Design review of a nanobody against a methyltransferase DNA binding domain

The target is the methylated-DNA-[protein]-cysteine S-methyltransferase DNA binding domain-containing protein from the Terrabacteria group.

Target sequence, possibly one domain of the protein: MNGTFHSVYEIVARIPEGKVATYGQIAQMLGKPRGARLVGWAMRAAPEHLDLPCHRVINRLGEMAPDYVFGGAHIQRALLEGEGVTFDRHGRVNMERHRWIG

Starting nanobody (VHH), numbered sequentially along the chain: QVQLVESGGGLVQAGDSLRVSCAGSGFTDNIPVMGWFRQAPGKEREFVASILIDGDTGYADSVRGRFTISRDNAESMMYLQMNSLKPEDTAVYYCAAIERFRDSSGELRVRRYWGQGTQVTVSS

This is the structural model for those sequences.
């Protein structure tokens, strides 16, 4: 059993509505500060039945995932906008307002 | 609960058009996203097209300009009009939806649903 993936899912499940976390932030919370790619792998492997708020995970620049489920960036953005998340003119999340502090 | 049933698949010749449909049941007004995916033999399921509840659409580059997605929220239907079909469009086409709901603790969650798929085969 991959305990690290399970720990990623526990952290992701706690990201609140209207907030976002970066791959690097989740990696730091695991005690693995260089593990952003591992977090990305865990997210792609996430079992659908967990109903995880994967749309709330973004890169350090506040950008959407190009390969997010259902067609990538515009879907992830639409889900975040429905939770009150705001974006700058470059399509990046307003991180000062929406970054989850943990 | 949301259930999705595809229909309209079949065997066509390259260059032909085909329209596939998705009938939904159990929809609430909280279905912000619907879409089509496809899976060819030996390949991973891939995105084809999406449509938001407000009508905004997205397409995979391989189908842009040839395929048109639409939804009829009043009838709980979604459609994919596929024009200028090519042999590489051969796949099982899956209807998909994202439901947004609040769980018993008040937390907003999203859940994905998939249909059973309908086979589209394009002969050269």
């Amino acid at each position: 059993m991959n305990g690290t993936f399970h720990s990623v899912y526990e952290i992701v499940a706690r990201i609140p509505e209207g907030k976002v976390a970066t791959y690097g932030q989740i990696a730091q919370m695991l005690g693995k500060p260089r593990g952003a790619r591992l977090v990305g792998w865990a997210m792609r492997a996430a079992p659908e039945h967990l109903d995880l708020p994967c749309h709330r995970v973004i890169n350090r620049l506040g950008e959407m995932a190009p390969d997010y489920v259902f067609g990538g960036a515009h879907i992830q953005r639409a889900l975040l906008e429905g939770e009150g998340v705001t974006f700058d003119r470059h399509g990046r999340v307003n991180m000062e307002r929406h970054r989850w502090i943990g | 609960q949301v259930q999705l049933v595809e229909s309209g698949g079949g065997l066509v010749q390259a260059g032909d058009s085909l329209r596939v449909s998705c009938a939904g049941s159990g929809f609430t007004d909280n279905i912000p996203v619907m879409g089509w995916f496809r899976q060819a033999p030996g390949k991973e399921r891939e995105f084809v097209a999406s449509i938001l509840i407000d009508g905004d659409t997205g397409y995979a580059d391989s189908v842009r300009g040839r395929f048109t997605i639409s939804r009829d929220n009043a009838e709980s239907m979604m459609y994919l009009q596929m024009n200028s079909l090519k042999p590489e469009d051969t796949a099982v086409y899956y209807c998909a939806a994202i439901e947004r709901f609040r769980d018993s603790s008040g937390e907003l969650r999203v859940r994905r649903y998939w249909g059973q798929g309908t086979q589209v085969t394009v002969s050269s």

All structures and binding outcomes here are computed predictions, not measurements.

Design 1. L52S replaces a binder CDR2 leucine that rests against target Ala78. The comparison is with the reference, the best design so far, which here is the starting sequence. If I had to sum up the prediction in a word, it would be worse. Ser52 only grazes target Ile75 and Ala78, although binder Pro32 gains contact with target Leu79 and binder Ser50 with target Phe70. Serine is probably too short and polar to cover this nonpolar helix face.

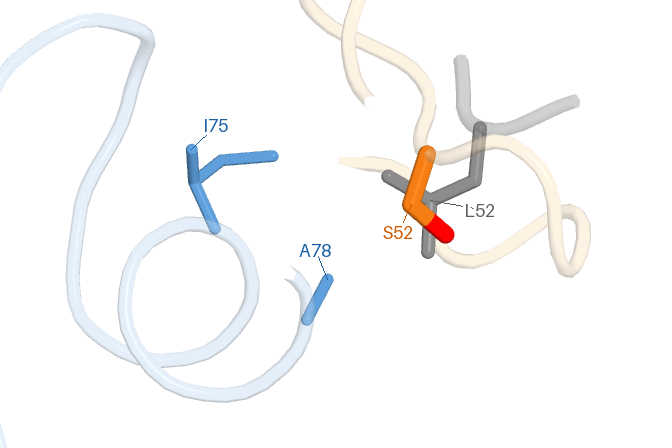
L52S beside target Ile75 and Ala78, with the old side chain in gray, the new one in orange and target residues in blue. Dashes in these pictures mark polar contacts in a single prediction; the text goes by what most predictions agree on, which may be fewer bonds.

Design 2. V33F+R111Y changes CDR1 Val33, which sits against target Phe70 and Ile75, and CDR3 Arg111, which lies along target Asp51 and forms a salt bridge with it. Computed against the reference, the outcome is strongly negative for binding. The complex cannot be modelled with confidence, so there are no new contacts to read. Phenylalanine may crowd the space that valine fills, and tyrosine cannot supply arginine's charge, but the two effects are not separated.

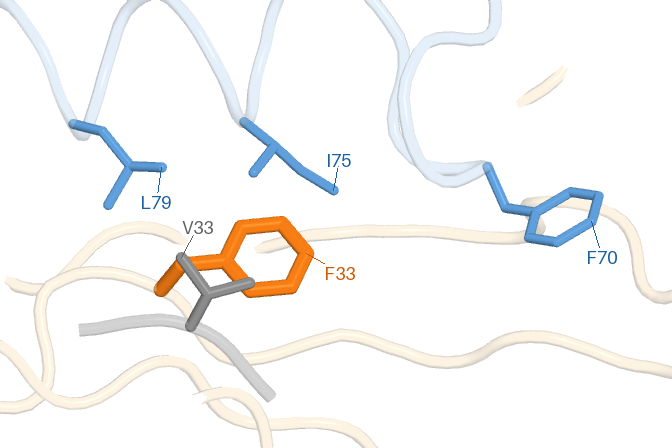
V33F with target Phe70, Ile75 and Leu79.

Design 3. E99A removes a CDR3 glutamate that has no stable contact with the target. If the binder takes on E99A, its engagement is predicted to be enhanced, and this design becomes the reference. Ala99 makes no stable contact either. Binder Pro32 gains target Leu79, while binder Ser50 trades its hydrogen bond to target His74 for one to the Phe70 backbone and settles against that residue. Similar gains appear in design 1, so they are a weak explanation. Losing a negative charge from a loop facing several acidic target residues may help.

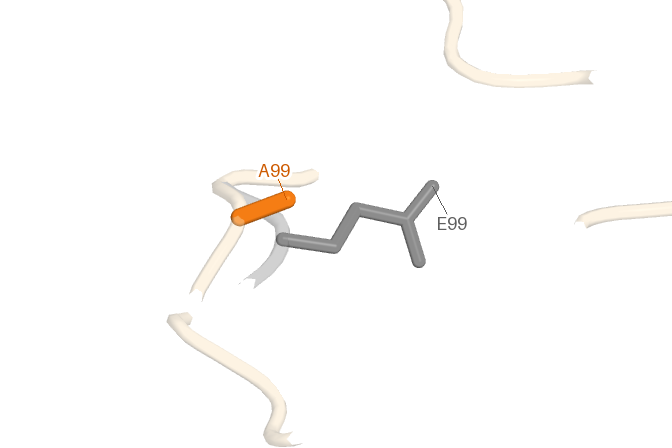
E99A, with no target residue close enough to draw.

Design 4. P32L+V110I alters CDR1 Pro32, which touches target Leu79, and CDR3 Val110, which leans on target His55. In two words, the prediction is much worse. Leu32 keeps the Leu79 contact, but Ile110 only brushes target Asp51, His55 and Glu83. Binder Arg102 loses its salt bridge to target Glu17, and binder Leu108 loses both its Glu17 contact and its backbone hydrogen bond to target Arg56. The larger residue at 110 may displace CDR3, though losing proline's rigidity could also contribute.

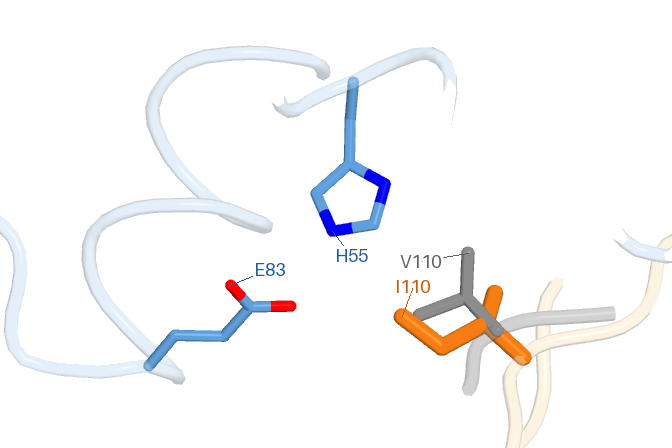
V110I with target His55 and Glu83.

Design 5. S105N exchanges a CDR3 serine that makes no lasting target contact. Computed against the reference, the outcome is about flat for binding, and the replacement is not kept. Asn105 also stays clear of the target, so one small polar residue seems to serve as well as the other.

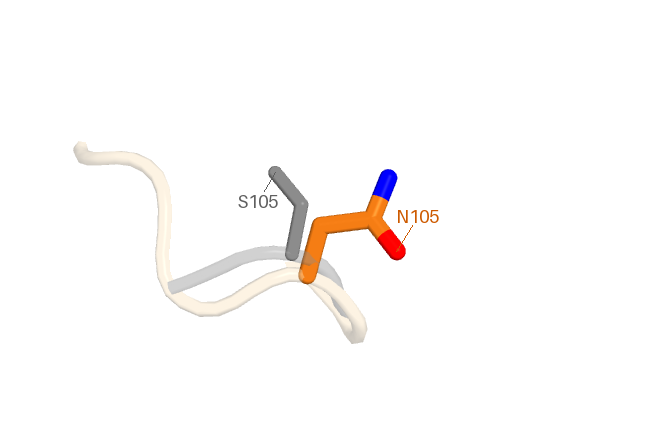
S105N, with no target residue in drawing range.

Design 6. G35M+T57S+R102K+R111N spans all three binder loops. Gly35 in CDR1 lightly touches target Phe70, Thr57 in CDR2 has no stable contact, and CDR3 Arg102 and Arg111 form salt bridges with target Glu17 and Asp51 respectively. With these replacements, engagement is predicted to be severely impaired. No reliable binding arrangement emerges. Methionine could intrude on the room that glycine leaves for Phe70, and asparagine lacks the charge to pair with Asp51, but no single replacement can be blamed.

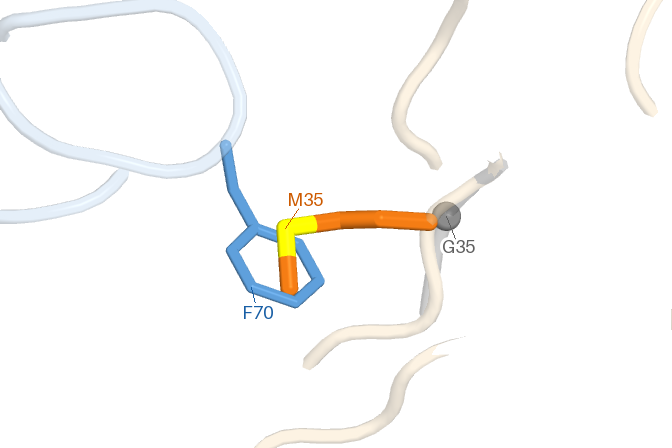
G35M beside target Phe70, with the variant laid onto the reference's pose.

Design 7. I98V+R111I changes two CDR3 residues: Ile98, which contacts target Phe70 and Leu79, and Arg111, the partner of target Asp51. Summed up briefly, the prediction is far worse. Val98 keeps both neighbours, and Ile111 still touches Asp51 but cannot form the salt bridge. Binder Val110 gains target Leu79, while binder Pro32 and Ser50 lose their packing against Leu79 and Phe70. All three designs that replace Arg111 fare badly, which suggests its charge matters, although each carries other replacements too.

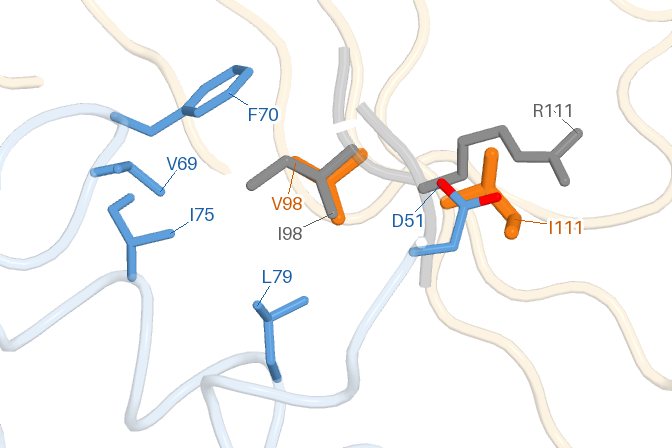
I98V+R111I with target Asp51, Val69, Phe70, Ile75 and Leu79.

Design 8. L108V shortens a CDR3 leucine that lies against target Glu17 and Glu83 and makes a backbone hydrogen bond to target Arg56. Computed against the reference, the outcome is negative for binding. Val108 retains only glancing contact with Glu17 and Arg56, and binder Arg102 loses its salt bridge to Glu17. Leucine's reach probably helps seat this part of the loop, since even beside glutamates a nonpolar side chain can lie along their methylene groups.

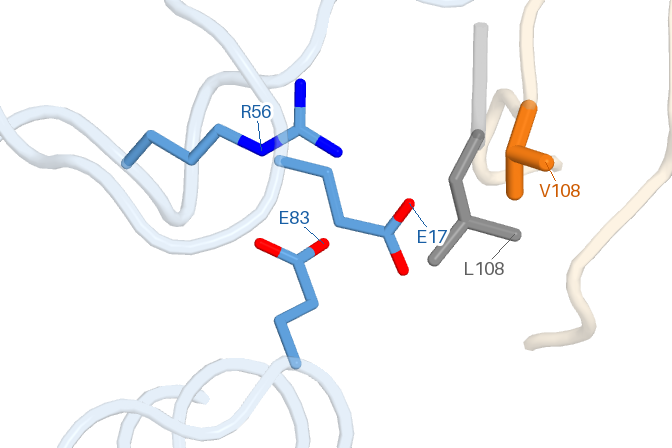
L108V with target Glu17, Arg56 and Glu83.

Design 9. L52F+R109I replaces CDR2 Leu52, now against target Ile75 and Ala78, and CDR3 Arg109, which skims target Asp51. If the binder takes on both, the predicted engagement is greatly impaired. Phe52 extends the contact to target His74, Ile109 rests on Asp51, and binder Val110 and Trp114 gain packing against target Leu79 and Glu48. However, binder Pro32 loses Leu79, and binder Leu108 loses its hydrogen bond to target Arg56. The added contacts may come at the cost of a shifted fit or a lost charge near Asp51, and either replacement could be responsible.

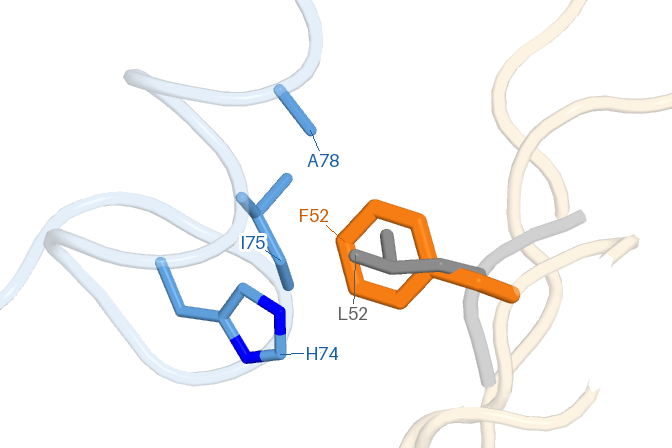
L52F with target His74, Ile75 and Ala78.

Design 10. I53R+D54N changes adjacent CDR2 residues, neither in stable contact with the target. In a word, the prediction is better, and the pair joins E99A in the reference. Arg53 and Asn54 make no stable contacts either, so the interface does not explain the gain. A more positive charge or a different loop preference is possible, and the credit belongs to the pair.

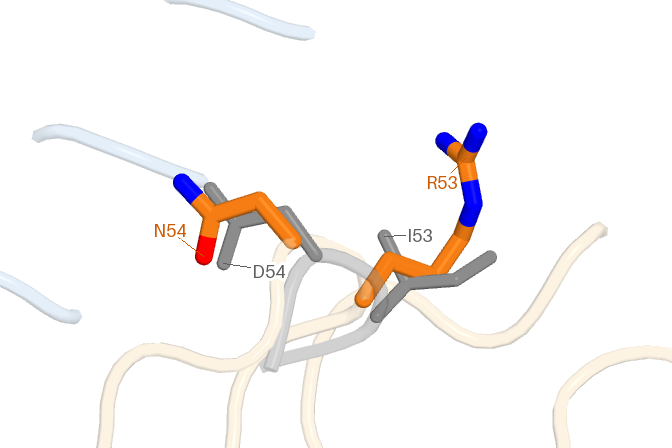
I53R+D54N, with no target residue near enough to show.

Design 11. D56S removes a CDR2 aspartate that has no lasting target contact. Computed against the reference, the outcome is essentially flat for binding, so Asp56 stays. Ser56 just brushes target His74, apparently to little effect. Removing a negative charge is therefore not enough in itself.

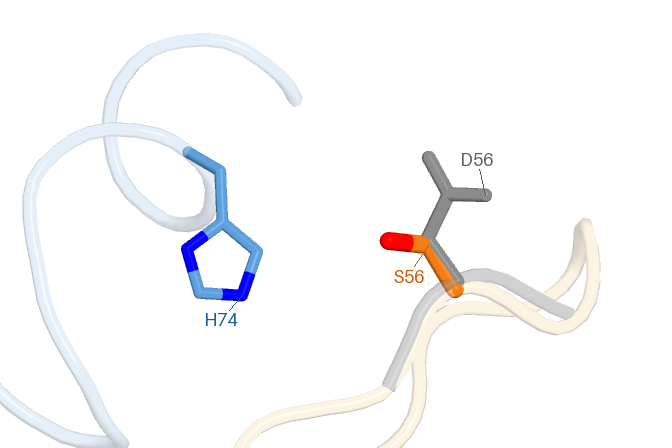
D56S beside target His74.

Design 12. M34T+S105N combines a change at CDR1 Met34, which grazes target Phe70, with one at CDR3 Ser105, which has no stable contact. If the binder takes on this pair, its engagement is expected to be impaired. Thr34 still grazes Phe70 and Asn105 remains clear, so the contacts offer no explanation. S105N is neutral on the earlier reference, which points suspicion at M34T.

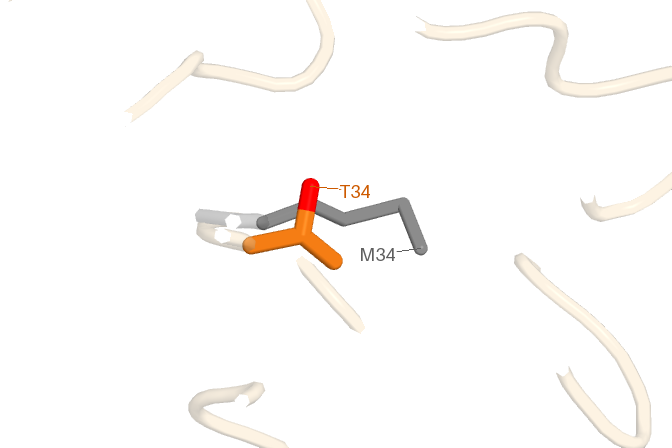
M34T in design 12, with no target residue close enough to draw.

Design 13. M34T+E107Q pairs the same replacement of Met34, marginally in touch with target Phe70, with one at CDR3 Glu107, which has no stable contact. My one-word summary of the prediction is worse. Neither new residue holds a target contact. Binder Phe101 gains target Asp51, but binder Ser50 and Leu52 lose their packing against target Phe70 and Ile75. The shared M34T is again the likelier cause, though this pair cannot establish it.

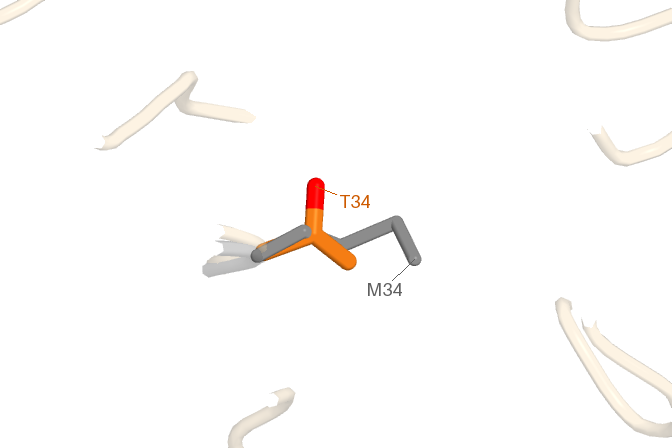
M34T in design 13, with no target residue in drawing range.

Design 14. F101M+L108R replaces CDR3 Phe101, which lightly touches target Asp51, and CDR3 Leu108, which lies against target Glu17 and Glu83. Computed against the reference, the outcome is negative for binding. Met101 has no stable contact. Arg108 forms a salt bridge with Glu17, but binder Arg102 loses its own. The design seems to swap one salt bridge for another while giving up leucine's packing, although F101M may share the cost.

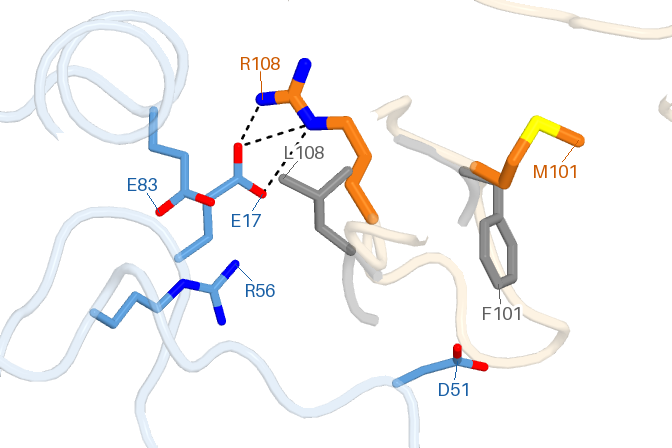
L108R+F101M with target Glu17, Asp51, Arg56 and Glu83.

Design 15. M34T alone changes the CDR1 methionine at the edge of target Phe70. With this replacement, the binder's engagement is predicted to be severely impaired. Thr34 keeps the faint contact, but binder Ser50 no longer presses against Phe70. This position usually points into a nanobody's core, so a shorter, polar residue may undermine the surface that holds Phe70. That fits all three M34T designs, though it does not explain why the paired versions lose less.

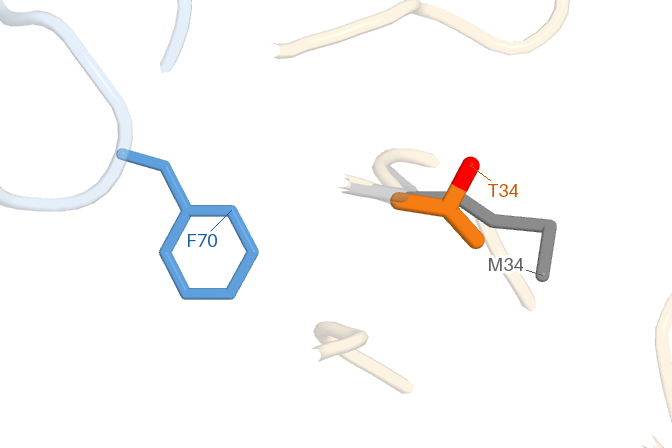
M34T with target Phe70.

Design 16. I98N puts an amide in place of the CDR3 isoleucine that spans target Phe70 and Leu79. In short, the prediction is much worse. Asn98 keeps Phe70 but loses Leu79, and binder Arg112 loses its packing against target Glu48. Binder Val33 gains Leu79 and binder Arg109 gains a hydrogen bond to the target Asp51 backbone, without making up the loss. A polar group between two hydrophobic side chains probably sheds water for little in return.

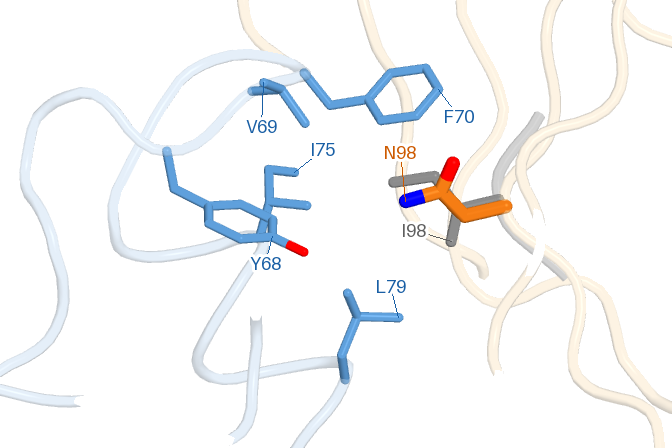
I98N with target Tyr68, Val69, Phe70, Ile75 and Leu79.

Design 17. A96S adds a hydroxyl to the CDR3 alanine that touches target Phe70. Computed against the reference, the outcome is negative for binding. Ser96 keeps the contact, so the likely cost is chemical: a hydroxyl suits the snug, nonpolar surroundings of the ring less well than a plain methyl group.

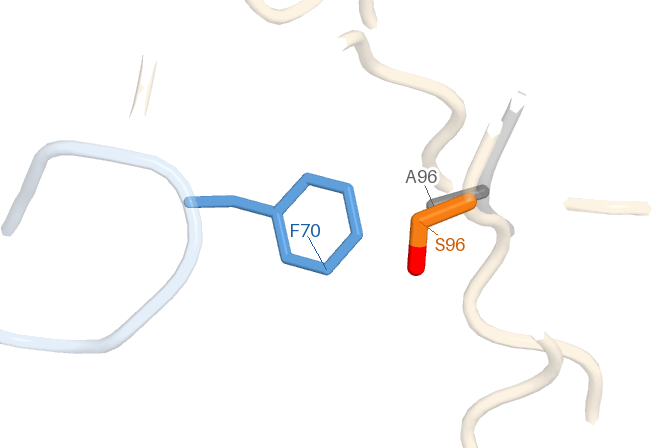
A96S beside target Phe70.

Design 18. D29S+D103N+E107Q+R112K neutralizes CDR1 Asp29 and CDR3 Asp103 and Glu107, none in stable contact with the target. It also changes CDR3 Arg112, which lies against target Glu48, Val69 and Phe70 and forms a salt bridge with Glu48. If the binder takes on all four, its engagement is predicted to be enhanced, and the set is kept. Lys112 preserves the salt bridge and the Val69 and Phe70 contacts. Gln107 grazes target Ala13, while Ser29 and Asn103 stay clear. Binder Arg100 gains a salt bridge to target Glu83, binder Phe101 settles on target Asp51, and binder Arg109 hydrogen-bonds to the Ala13 backbone. Binder Arg111 loses its packing against Asp51 but keeps the salt bridge, and binder Trp114 loses its hydrogen bond to Glu48. A less acidic CDR3 may suit these target carboxylates, but no replacement is isolated.

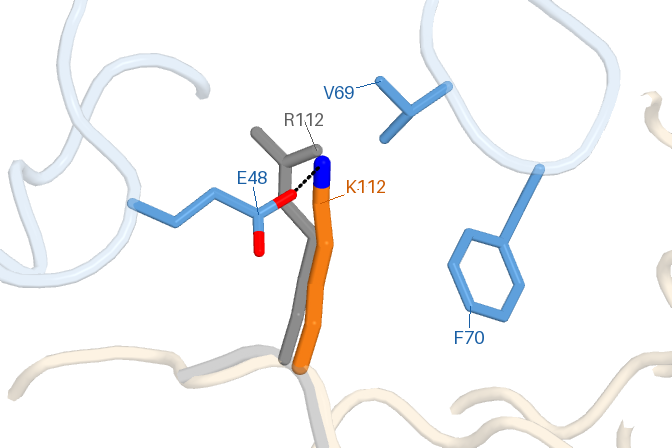
R112K with target Glu48, Val69 and Phe70.

Design 18 is the best overall, carrying D29S+I53R+D54N+E99A+D103N+E107Q+R112K. It is predicted to bind far better than the start, and its interface is modelled with confidence.

Final sequence: QVQLVESGGGLVQAGDSLRVSCAGSGFTSNIPVMGWFRQAPGKEREFVASILRNGDTGYADSVRGRFTISRDNAESMMYLQMNSLKPEDTAVYYCAAIARFRNSSGQLRVRKYWGQGTQVTVSS

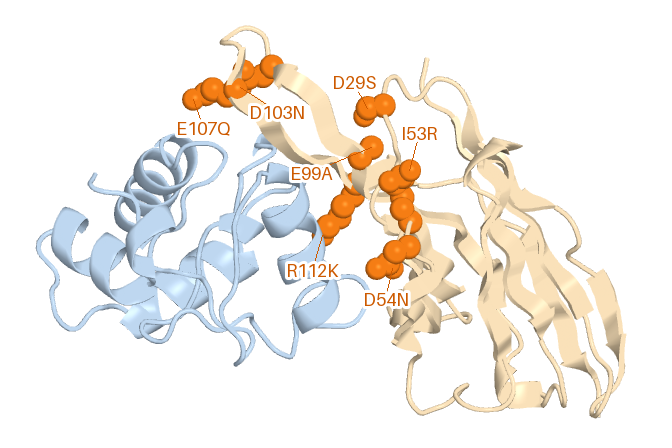
The final complex, with the target in pale blue, the binder in pale orange and side chains that differ from the start as orange spheres.

The predictions favor a close, largely nonpolar fit around target Phe70 and the neighbouring helix face of Ile75, Ala78 and Leu79. Binder Val33, Phe37, Phe47, Ala96 and Ile98 surround Phe70, Ser50 hydrogen-bonds to its backbone, and Pro32 and Leu52 cover the helix. Single replacements support keeping leucine at 52, alanine at 96, isoleucine at 98 and methionine at 34, the last probably for structural support.

Beside this patch, the predictions favor positive CDR3 side chains facing the target's acids: binder Arg100 with Glu83, Arg102 with Glu17, Arg111 with Asp51, and arginine or lysine at 112 with Glu48. Binder Leu108, with its backbone bond to target Arg56, and binder Val110, against target His55, appear to seat the loop. Binder Arg109 bonds to the target backbone at Ala13 and Asp51 but lies near the like-charged Arg56, so more positive charge there may not help.

Every predicted gain includes removing an acidic binder residue that has no stable target contact, although D56S shows that this does not always pay. The changes to avoid are polar residues at binder positions 34, 52, 96 and 98 and a shorter residue at 108. On the weaker evidence of combined replacements, the predictions also favor keeping the charge at 111 and avoiding extra bulk at 33, 35, 52 and 110.